Reading a binder against an acyl-CoA thioesterase, edit by edit

The target is an acyl-CoA thioesterase from Anthocerotibacteraceae, and the chain used here may be one domain of it. Enzymes of this family cut the thioester bond that joins an acyl group to coenzyme A.

Target sequence: MSQRQTFPIKVYYADTDSAGIVYYANYMRWMEMARCEFLEHLGTDVPGIQAGGVVVVVARAGLTYHKPGRFGDRLELVVWTSEVTGLSFKFNYQFLRPEAHGSTLLVEAHTLMVCVDSTDFRLLPVPRVLLPLLEQSALP

The site is mostly greasy and aromatic. The target's strand from Val57 to Tyr65 runs through it, flanked by Tyr24 and Met28 on a helix, Val114 and Val116 on another strand, and Phe121 and Leu123 in a loop. Charge sits at the edges, with Asp17 on one side and His66 and Lys67 on another. Every structure and outcome below is a computer prediction, and none comes from a binding assay.

The binder is a minibinder of 64 residues.

Starting binder: MFFFEIEVTIVYPDKDDDDDKLKKAKFKVEVVGENPTPSFLKKVFKEADEVLKKAHELFKKLAK

Folding the sequences together gives this model.
Amino acid sequence: MSQRQTFPIKVYYADTDSAGIVYYANYMRWMEMARCEFLEHLGTDVPGIQAGGVVVVVARAGLTYHKPGRFGDRLELVVWTSEVTGLSFKFNYQFLRPEAHGSTLLVEAHTLMVCVDSTDFRLLPVPRVLLPLLEQSALP
Amino acid sequence: MFFFEIEVTIVYPDKDDDDDKLKKAKFKVEVVGENPTPSFLKKVFKEADEVLKKAHELFKKLAK
Repeated sequence: MSQRQTFPIKVYYADTDSAGIVYYANYMRWMEMARCEFLEHLGTDVPGIQAGGVVVVVARAGLTYHKPGRFGDRLELVVWTSEVTGLSFKFNYQFLRPEAHGSTLLVEAHTLMVCVDSTDFRLLPVPRVLLPLLEQSALP
Repeated sequence: MFFFEIEVTIVYPDKDDDDDKLKKAKFKVEVVGENPTPSFLKKVFKEADEVLKKAHELFKKLAK
């Protein structure tokens, strides 16, 4: 079981703004897609969690833009979890552009995830079916 | 009480200096409520979008 997962992203012209750089919203969309894929690799999925009456929401986010992504870039989005507790867990993200000699870090981010009841929206513990999967895959 | 927080940092070169010095600008917003209801989360998404947009526009001007 891989604790770091890597998702390929190709930047198309439509992903860029008038300055030729990736729109900020696309990083957020790619992060959401990667969270879904990450959970699937763990053996669960977002629809299955939601069918159990639990919505996973972002309580805190941090993003650092180092360098712009541009049309034609082929990126690797590296994702891992950390700081897993009974109440929350953290996703970590790095958007890398592979180069001839290593990779360039374009954007790094994290999201602190919490769980809420889908009907009354009170905070819930991380579901029992999800927590062991997160604990087994988490990195320091 | 429930807090949502987003912090966005942009990193850019000091154009007046040749020593590879980097500067940072930070944008932060907090939204406070009791529970993350759908109406609260809509406000969160709006506030997050606004701060990300501000950071992006500055990054456009400062990035090479």

Its first strand lies along the target strand, where the backbones of Glu5, Glu7, Thr9 and Val11 hydrogen-bond to the target. Its long helix covers Tyr24 and the loop near Pro68, and a short loop before that helix reaches Phe121. "The parent sequence" always means the best-predicted design so far, and each mutant is compared with it.

The first mutant is F4I + L52F + K60W + A63G. In the parent sequence, strand residue Phe4 packs against the target's Val58 and Ala59. On the helix, Leu52 covers Tyr24, Met28 and Leu63, Lys60 forms a salt bridge with Asp17, and Ala63 only grazes Pro68. The predicted affinity flag for this mutant is down, so the parent sequence stays. Ile4 keeps only Ala59, Phe52 trades Leu63 for Ala25, Trp60 rests on Ala19 and Ile21, and Gly63 touches nothing steadily. Uncharged tryptophan cannot keep the salt bridge, which may contribute, but four edits made together cannot be ranked by blame.

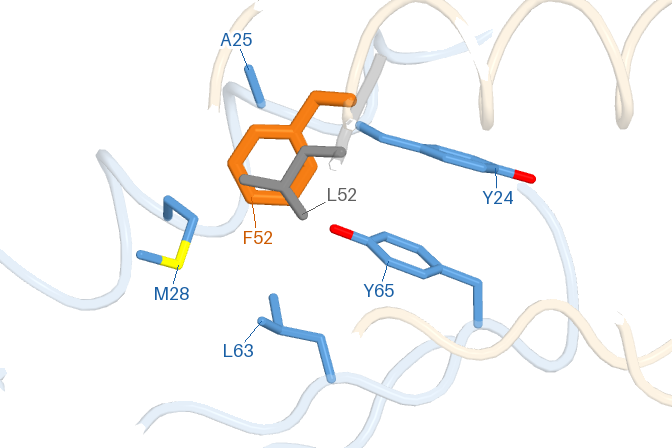
Close-up of L52F, with the old side chain in gray, the new one in orange and the target's Tyr24, Ala25, Met28, Leu63 and Tyr65 in blue. Only one of the repeated predictions is pictured each time, with dashes for its possible hydrogen bonds; the description keeps to bonds found in a majority of the models.

The next mutant carries a single edit, F59L. Phe59 sits late in the binder's helix and packs on the target's Tyr65, His66, Lys67 and Pro68. Bottom line on F59L: plainly poorer predicted binding, and the edit is dropped. Leu59 holds on to Pro68 and picks up Tyr24, but loses the other three. The binder's Lys60 also loses its salt bridge with Asp17. Leucine is smaller and lacks the aromatic ring, which probably explains the thinner coverage.

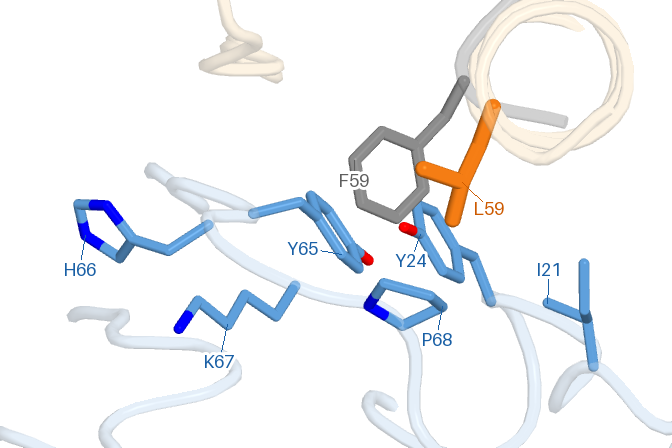
Close-up of F59L, with the target's Ile21, Tyr24, Tyr65, His66, Lys67 and Pro68.

Next comes E7R + N35Q + L52A + A63K. Glu7, mid-strand, pairs through its backbone with the target's Ala61 and Leu63. Asn35, in the loop, packs on Phe121, Leu52 covers Tyr24, Met28 and Leu63, and Ala63 grazes Pro68. Once these edits are made, the predicted interaction with the target is badly undermined, and the parent sequence stays. The model cannot place this binder reliably, so there are no new contacts to read. Cutting leucine down to alanine removes greasy surface from the helix and may be part of the trouble, though no single edit is isolated.

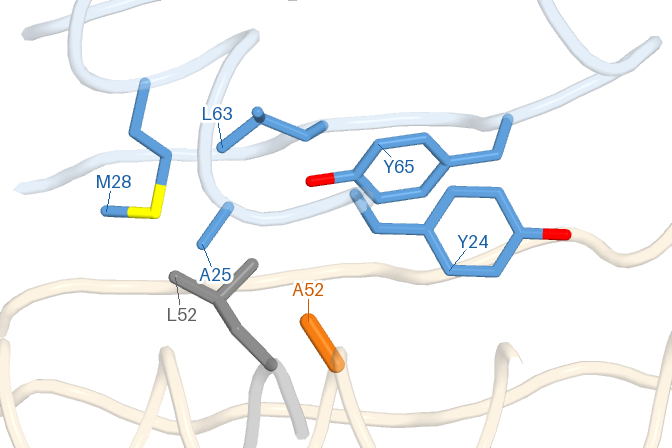
Close-up of L52A, with the target's Tyr24, Ala25, Met28, Leu63 and Tyr65.

P38L is tested alone. Pro38 opens the binder's helix and packs on the target's Phe121. From what the model says, P38L likely diminishes binding, clearly though not drastically, and it is not kept. Leu38 finds no steady partner. The binder's Pro36 and Leu41 move onto Phe121 instead, while Pro36 leaves Val116 and Phe2 loses Ala59 and Val114. Both side chains are greasy, so polarity does not explain the result, and the contacts do not show why Phe2 is disturbed.

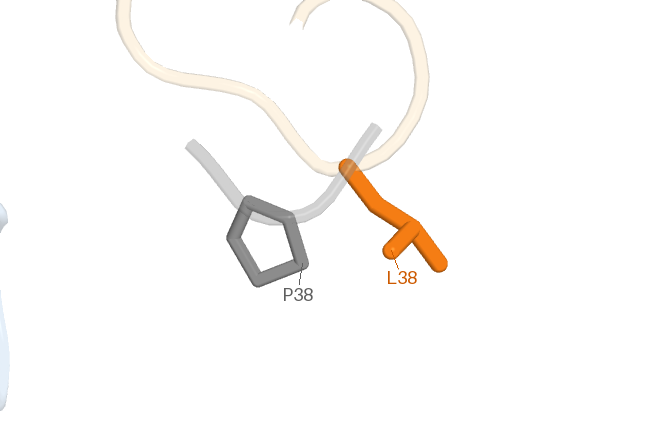
Close-up of P38L, with the old binder laid onto the new pose; no target residue is close enough to be drawn.

The same position changes again in P38V + D49I + H56Y + A63L. Besides Pro38 on Phe121, three helix residues are involved: Asp49 hydrogen-bonds to the target's Tyr24, His56 hydrogen-bonds to Asp17 and packs on Tyr23 and Tyr24, and Ala63 grazes Pro68. Binding-wise, this mutant is predicted to be severely impaired, and the parent sequence stays. Tyr56 keeps the bond to Asp17 and Leu63 settles on Pro68, but Val38 and Ile49 have no steady contact, and the binder's Phe2 loses Ala59, Val114 and Leu123. Isoleucine's side chain cannot hydrogen-bond, which likely accounts for the lost link to Tyr24, if not for the whole drop.

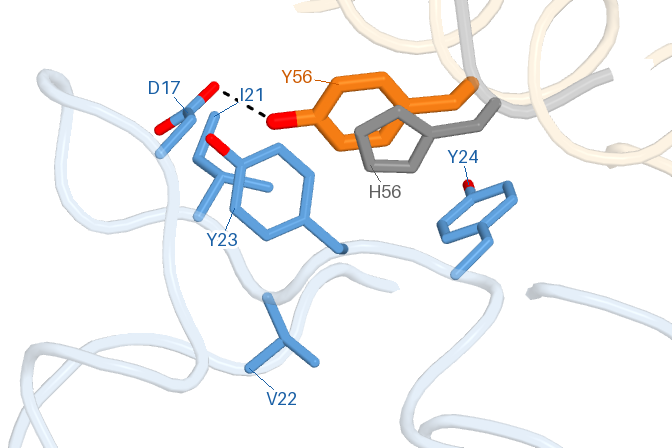
Close-up of H56Y, with the target's Asp17, Ile21, Val22, Tyr23 and Tyr24.

F3L + E7R + I10V + V11A falls entirely on the binder's first strand. Phe3 brushes the target's Ala59, Glu7 makes its backbone bonds to Ala61 and Leu63, Ile10 lightly touches Tyr65, and Val11 bonds to Tyr65 through its backbone while packing on His66. The mutant is annotated as affinity-lowering, a prediction with a large margin, and it is discarded. No trustworthy arrangement emerges from the model. Three of the edits trim greasy side chains and the fourth reverses a charge. Any of these could weaken the strand, and the mutant cannot say which does.

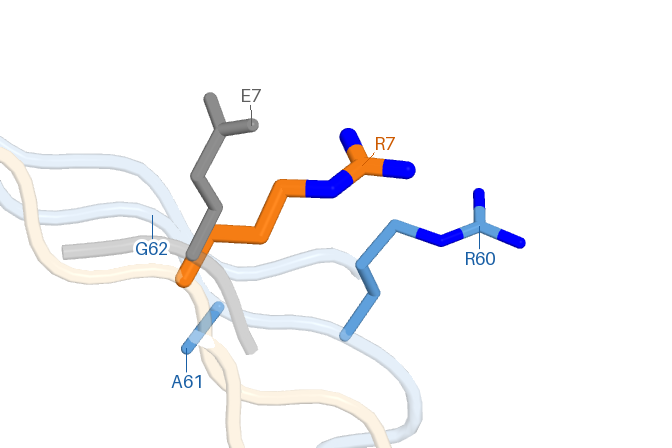
Close-up of E7R, with the target's Arg60, Ala61 and Gly62.

Another mostly strand-based mutant is E5A + I6V + V8N + N35S. Glu5 bonds through its backbone to the target's Ala59 and Ala61, Ile6 packs on Ala61 and Leu63, Val8 lightly touches Leu63 and Tyr65, and loop residue Asn35 packs on Phe121. The predicted affinity flag is sharply down, and the parent sequence stays. Again the model gives no placement worth interpreting. Polar asparagine is a doubtful neighbor for Leu63 and Tyr65, but that is only one candidate among four edits.

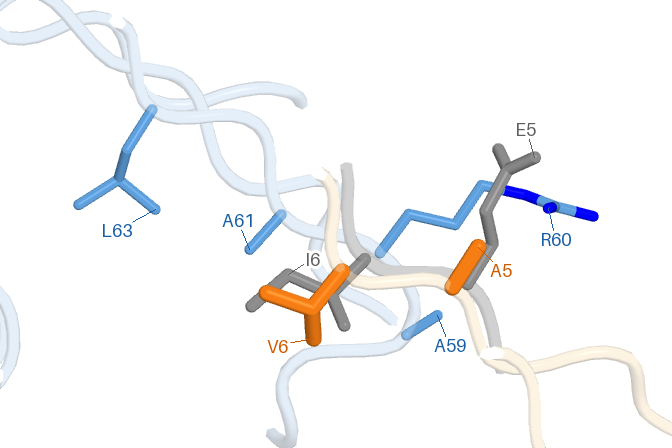
Close-up of E5A and I6V, with the target's Ala59, Arg60, Ala61 and Leu63.

K64L changes the binder's final residue, just past the helix. Lys64 does little in the parent sequence beyond brushing the target's Arg70. Bottom line on K64L: improved predicted binding, by a plain margin. The edit is carried forward, and K64L becomes the new parent sequence. Leu64 now packs on Ile21 and Pro68, where a greasy side chain probably suits greasy neighbors better than a charged one does.

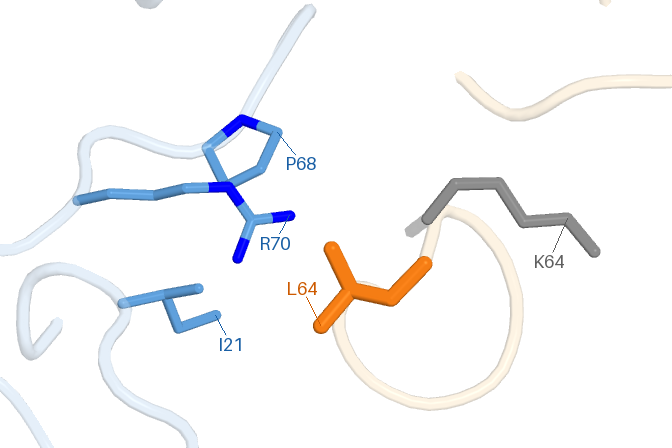
Close-up of K64L, with the target's Ile21, Pro68 and Arg70.

On this new background comes F4K + E7H + I10F + F59L. Phe4 packs on the target's Val58 and Ala59, Glu7 pairs by backbone with Ala61 and Leu63, Ile10 packs on Tyr65, and Phe59 covers Tyr65, His66, Lys67 and Pro68. Once these edits are made, the predicted interaction is heavily undermined, and the parent sequence stays. The binder has no dependable position on the target. Lysine puts a charge where phenylalanine met Val58 and Ala59, a likely handicap. F59L was already unfavorable alone, so the blame may well be shared.

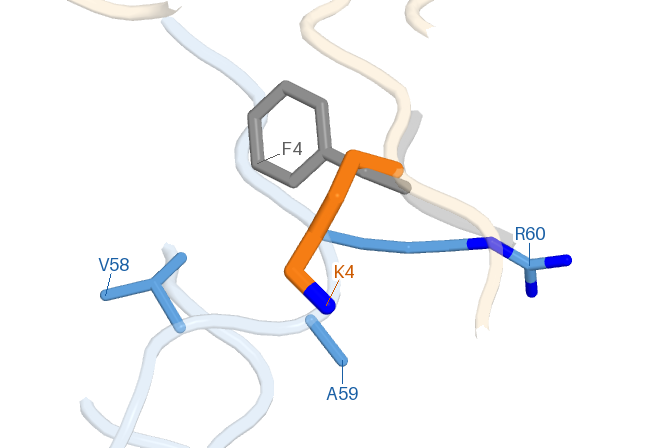
Close-up of F4K, with the target's Val58, Ala59 and Arg60.

I10R isolates one strand position. Ile10 packs on the target's Tyr65. From what the model says, I10R likely diminishes binding, and by a large amount, so it is rejected. The predicted complex is too uncertain to assign Arg10 any contact. Since nothing else changed, the fault lies with this residue, presumably because a long, charged side chain replaces a compact greasy one.

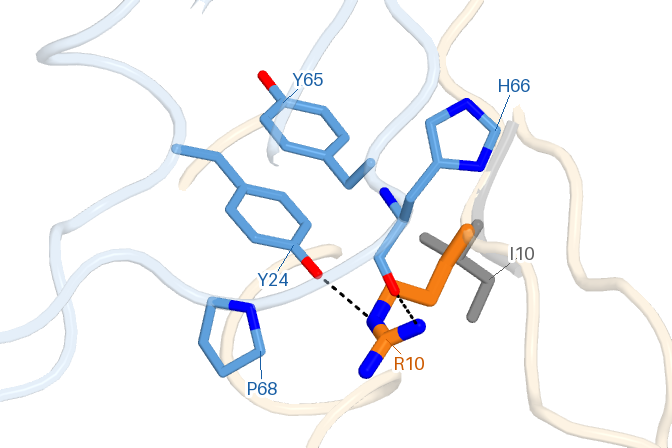
Close-up of I10R, with the target's Tyr24, Tyr65, His66 and Pro68.

F4L + E7Q + L52F + K53E mixes strand and helix. Phe4 packs on the target's Val58 and Ala59, Glu7 makes its two backbone bonds, Leu52 covers Tyr24, Met28 and Leu63, and Lys53 packs on Tyr24. Binding-wise, the mutant is predicted to be impaired, plainly but not drastically, and the parent sequence stays. Gln7 keeps both backbone bonds. Leu4 only skims its old partners, Glu53 touches nothing steadily, and Phe52 again swaps Leu63 for Ala25, while the binder's Asp49 loses Tyr24. Leucine's smaller size may explain the weaker hold at position 4, but the edits cannot be separated.

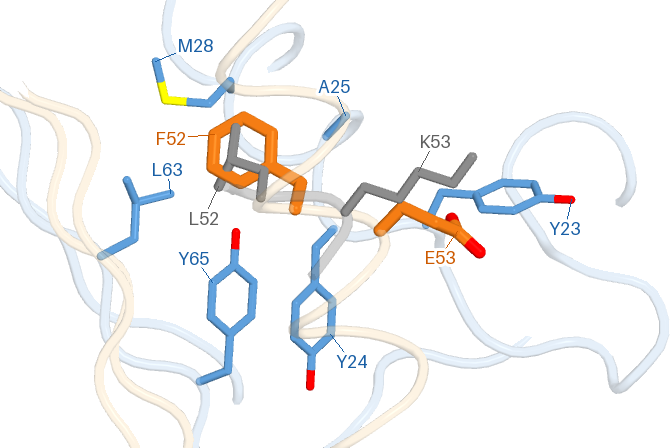
Close-up of L52F and K53E, with the target's Tyr23, Tyr24, Ala25, Met28, Leu63 and Tyr65.

H56W is a single helix edit. His56 hydrogen-bonds to the target's Asp17 and packs on Ile21, Tyr23 and Tyr24. The mutant is annotated as affinity-preserving, again a prediction, and the parent sequence is retained without it. Trp56 packs on Asp17, Tyr23 and Tyr24, and its side chain hydrogen-bonds to the backbone of Val22. One polar link replaces another, which may be why little changes.

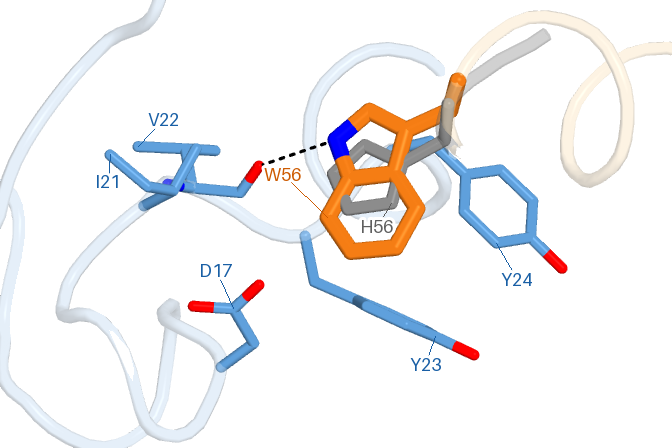
Close-up of H56W, with the target's Asp17, Ile21, Val22, Tyr23 and Tyr24.

N35Q, in the loop before the helix, is also made alone. Asn35 packs on the target's Phe121. The predicted affinity flag is flat, and the parent sequence is unchanged. Gln35 gives up that packing, and its side chain hydrogen-bonds to the backbone of Asp120. This looks like an even trade.

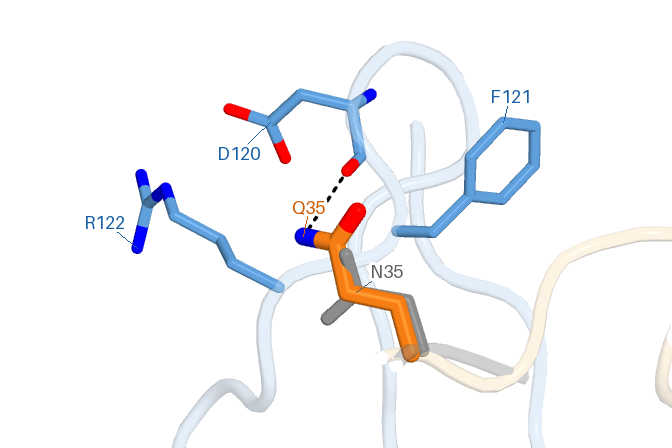
Close-up of N35Q, with the target's Asp120, Phe121 and Arg122.

N35K + P36A + L52I + H56W touches both loop and helix. Asn35 packs on the target's Phe121 and Pro36 on Val116, Leu52 covers Tyr24, Met28 and Leu63, and His56 bonds to Asp17 beside Ile21, Tyr23 and Tyr24. Bottom line on the set: plainly improved predicted binding. All four edits join K64L in the new parent sequence. Lys35 packs on Phe121 and its side chain hydrogen-bonds to the backbone of Asp120, while Ala36 makes only light contact. Ile52 covers Tyr24, Met28 and Tyr65, and Trp56 packs on Ile21, Tyr24, Tyr27 and Tyr65. The broad aromatic surface of tryptophan probably helps there, yet H56W alone was neutral, so the gain belongs to the set.

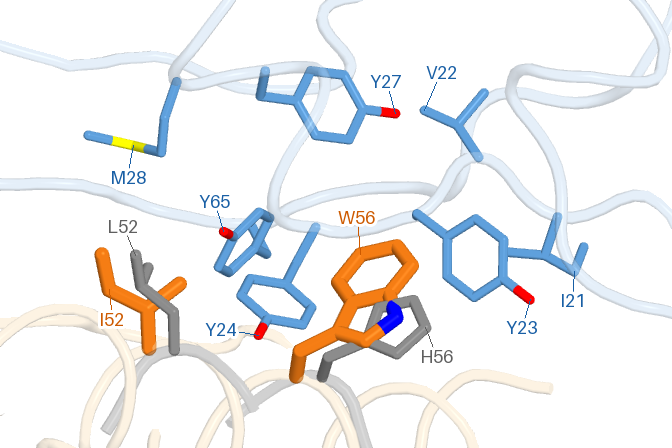
Close-up of H56W and L52I, with the target's Ile21, Val22, Tyr23, Tyr24, Tyr27, Met28 and Tyr65.

F2W + I6V + E7P + F59M is built on that sequence. Phe2 packs on the target's Val114 and Leu123, Ile6 on Ala61 and Leu63, and Phe59 on Tyr65, His66, Lys67 and Pro68, while Glu7 holds Ala61 and Leu63 by its backbone. Once these edits are made, the predicted interaction is severely undermined, and the parent sequence stays. The model offers no reliable contacts. Proline has no backbone N–H to give, so it probably disrupts strand pairing at position 7, though the other edits may add to the damage.

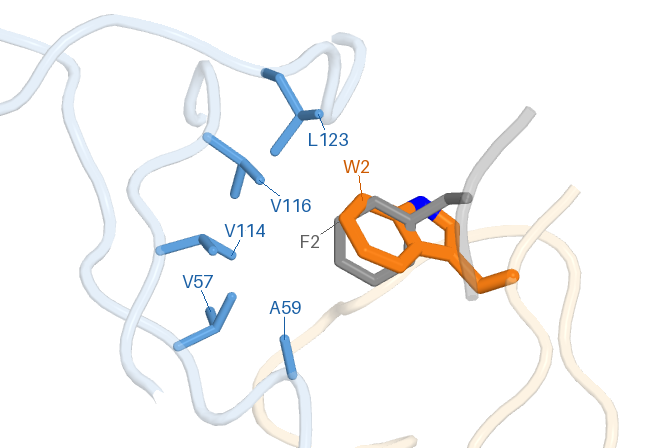
Close-up of F2W, with the target's Val57, Ala59, Val114, Val116 and Leu123.

L64D returns to the binder's last residue, where Leu64 packs on the target's Ile21 and Pro68. From what the model says, L64D likely has no effect on binding, and the parent sequence keeps its leucine. Asp64 makes no steady contact. The contacts do not explain why losing that packing costs so little here.

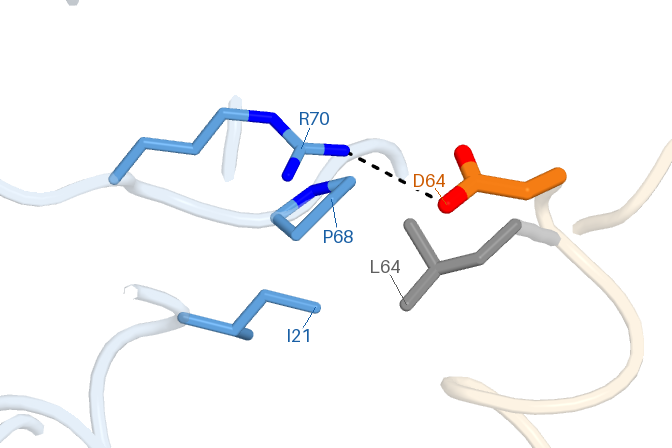
Close-up of L64D, with the target's Ile21, Pro68 and Arg70.

The overall best design is therefore the starting binder with N35K + P36A + L52I + H56W + K64L, predicted to bind better than the start.

Final binder: MFFFEIEVTIVYPDKDDDDDKLKKAKFKVEVVGEKATPSFLKKVFKEADEVIKKAWELFKKLAL

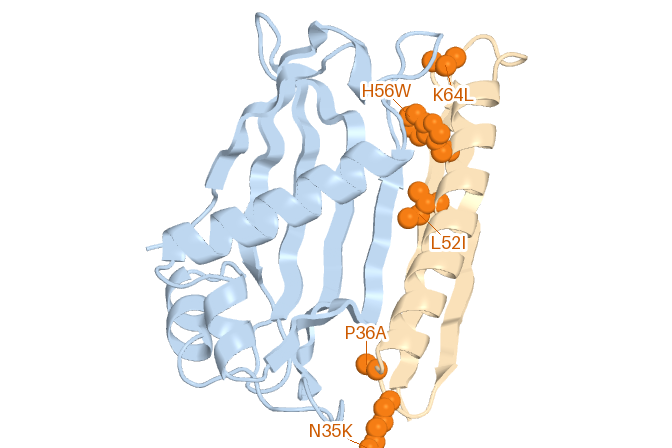
The whole final complex, with the target in pale blue, the binder in pale orange and the side chains that differ from the start as orange spheres.

What does this target want from a binder? The predictions favor a first strand that pairs cleanly with the target's Ala59 to Tyr65 and carries greasy side chains. Position 10 gives the clearest warning, since arginine alone is heavily penalized there. Phenylalanine at 4 and isoleucine at 6 go with the better designs, though their replacements were only tried in groups. Position 7 works through its backbone: arginine, histidine and proline all appear in failing groups, while glutamine keeps the bonds, in a mutant that still scores worse.

On the helix, the predictions favor phenylalanine at 59, since leucine alone is worse, and proline at 38 for the same reason. Position 52 seems to want a mid-sized greasy side chain. Leucine and isoleucine both appear in good designs, while alanine and phenylalanine appear only in worse ones, always with other edits. Position 56 tolerates histidine or tryptophan, and loop position 35 accepts asparagine, glutamine or lysine. At 64, leucine beats lysine in the starting background, but aspartate does about as well as leucine in the final one, so that preference depends on context. Above all, the predictions advise against putting charge into the greasy strand contacts or shrinking the side chains that cover the target's aromatic residues.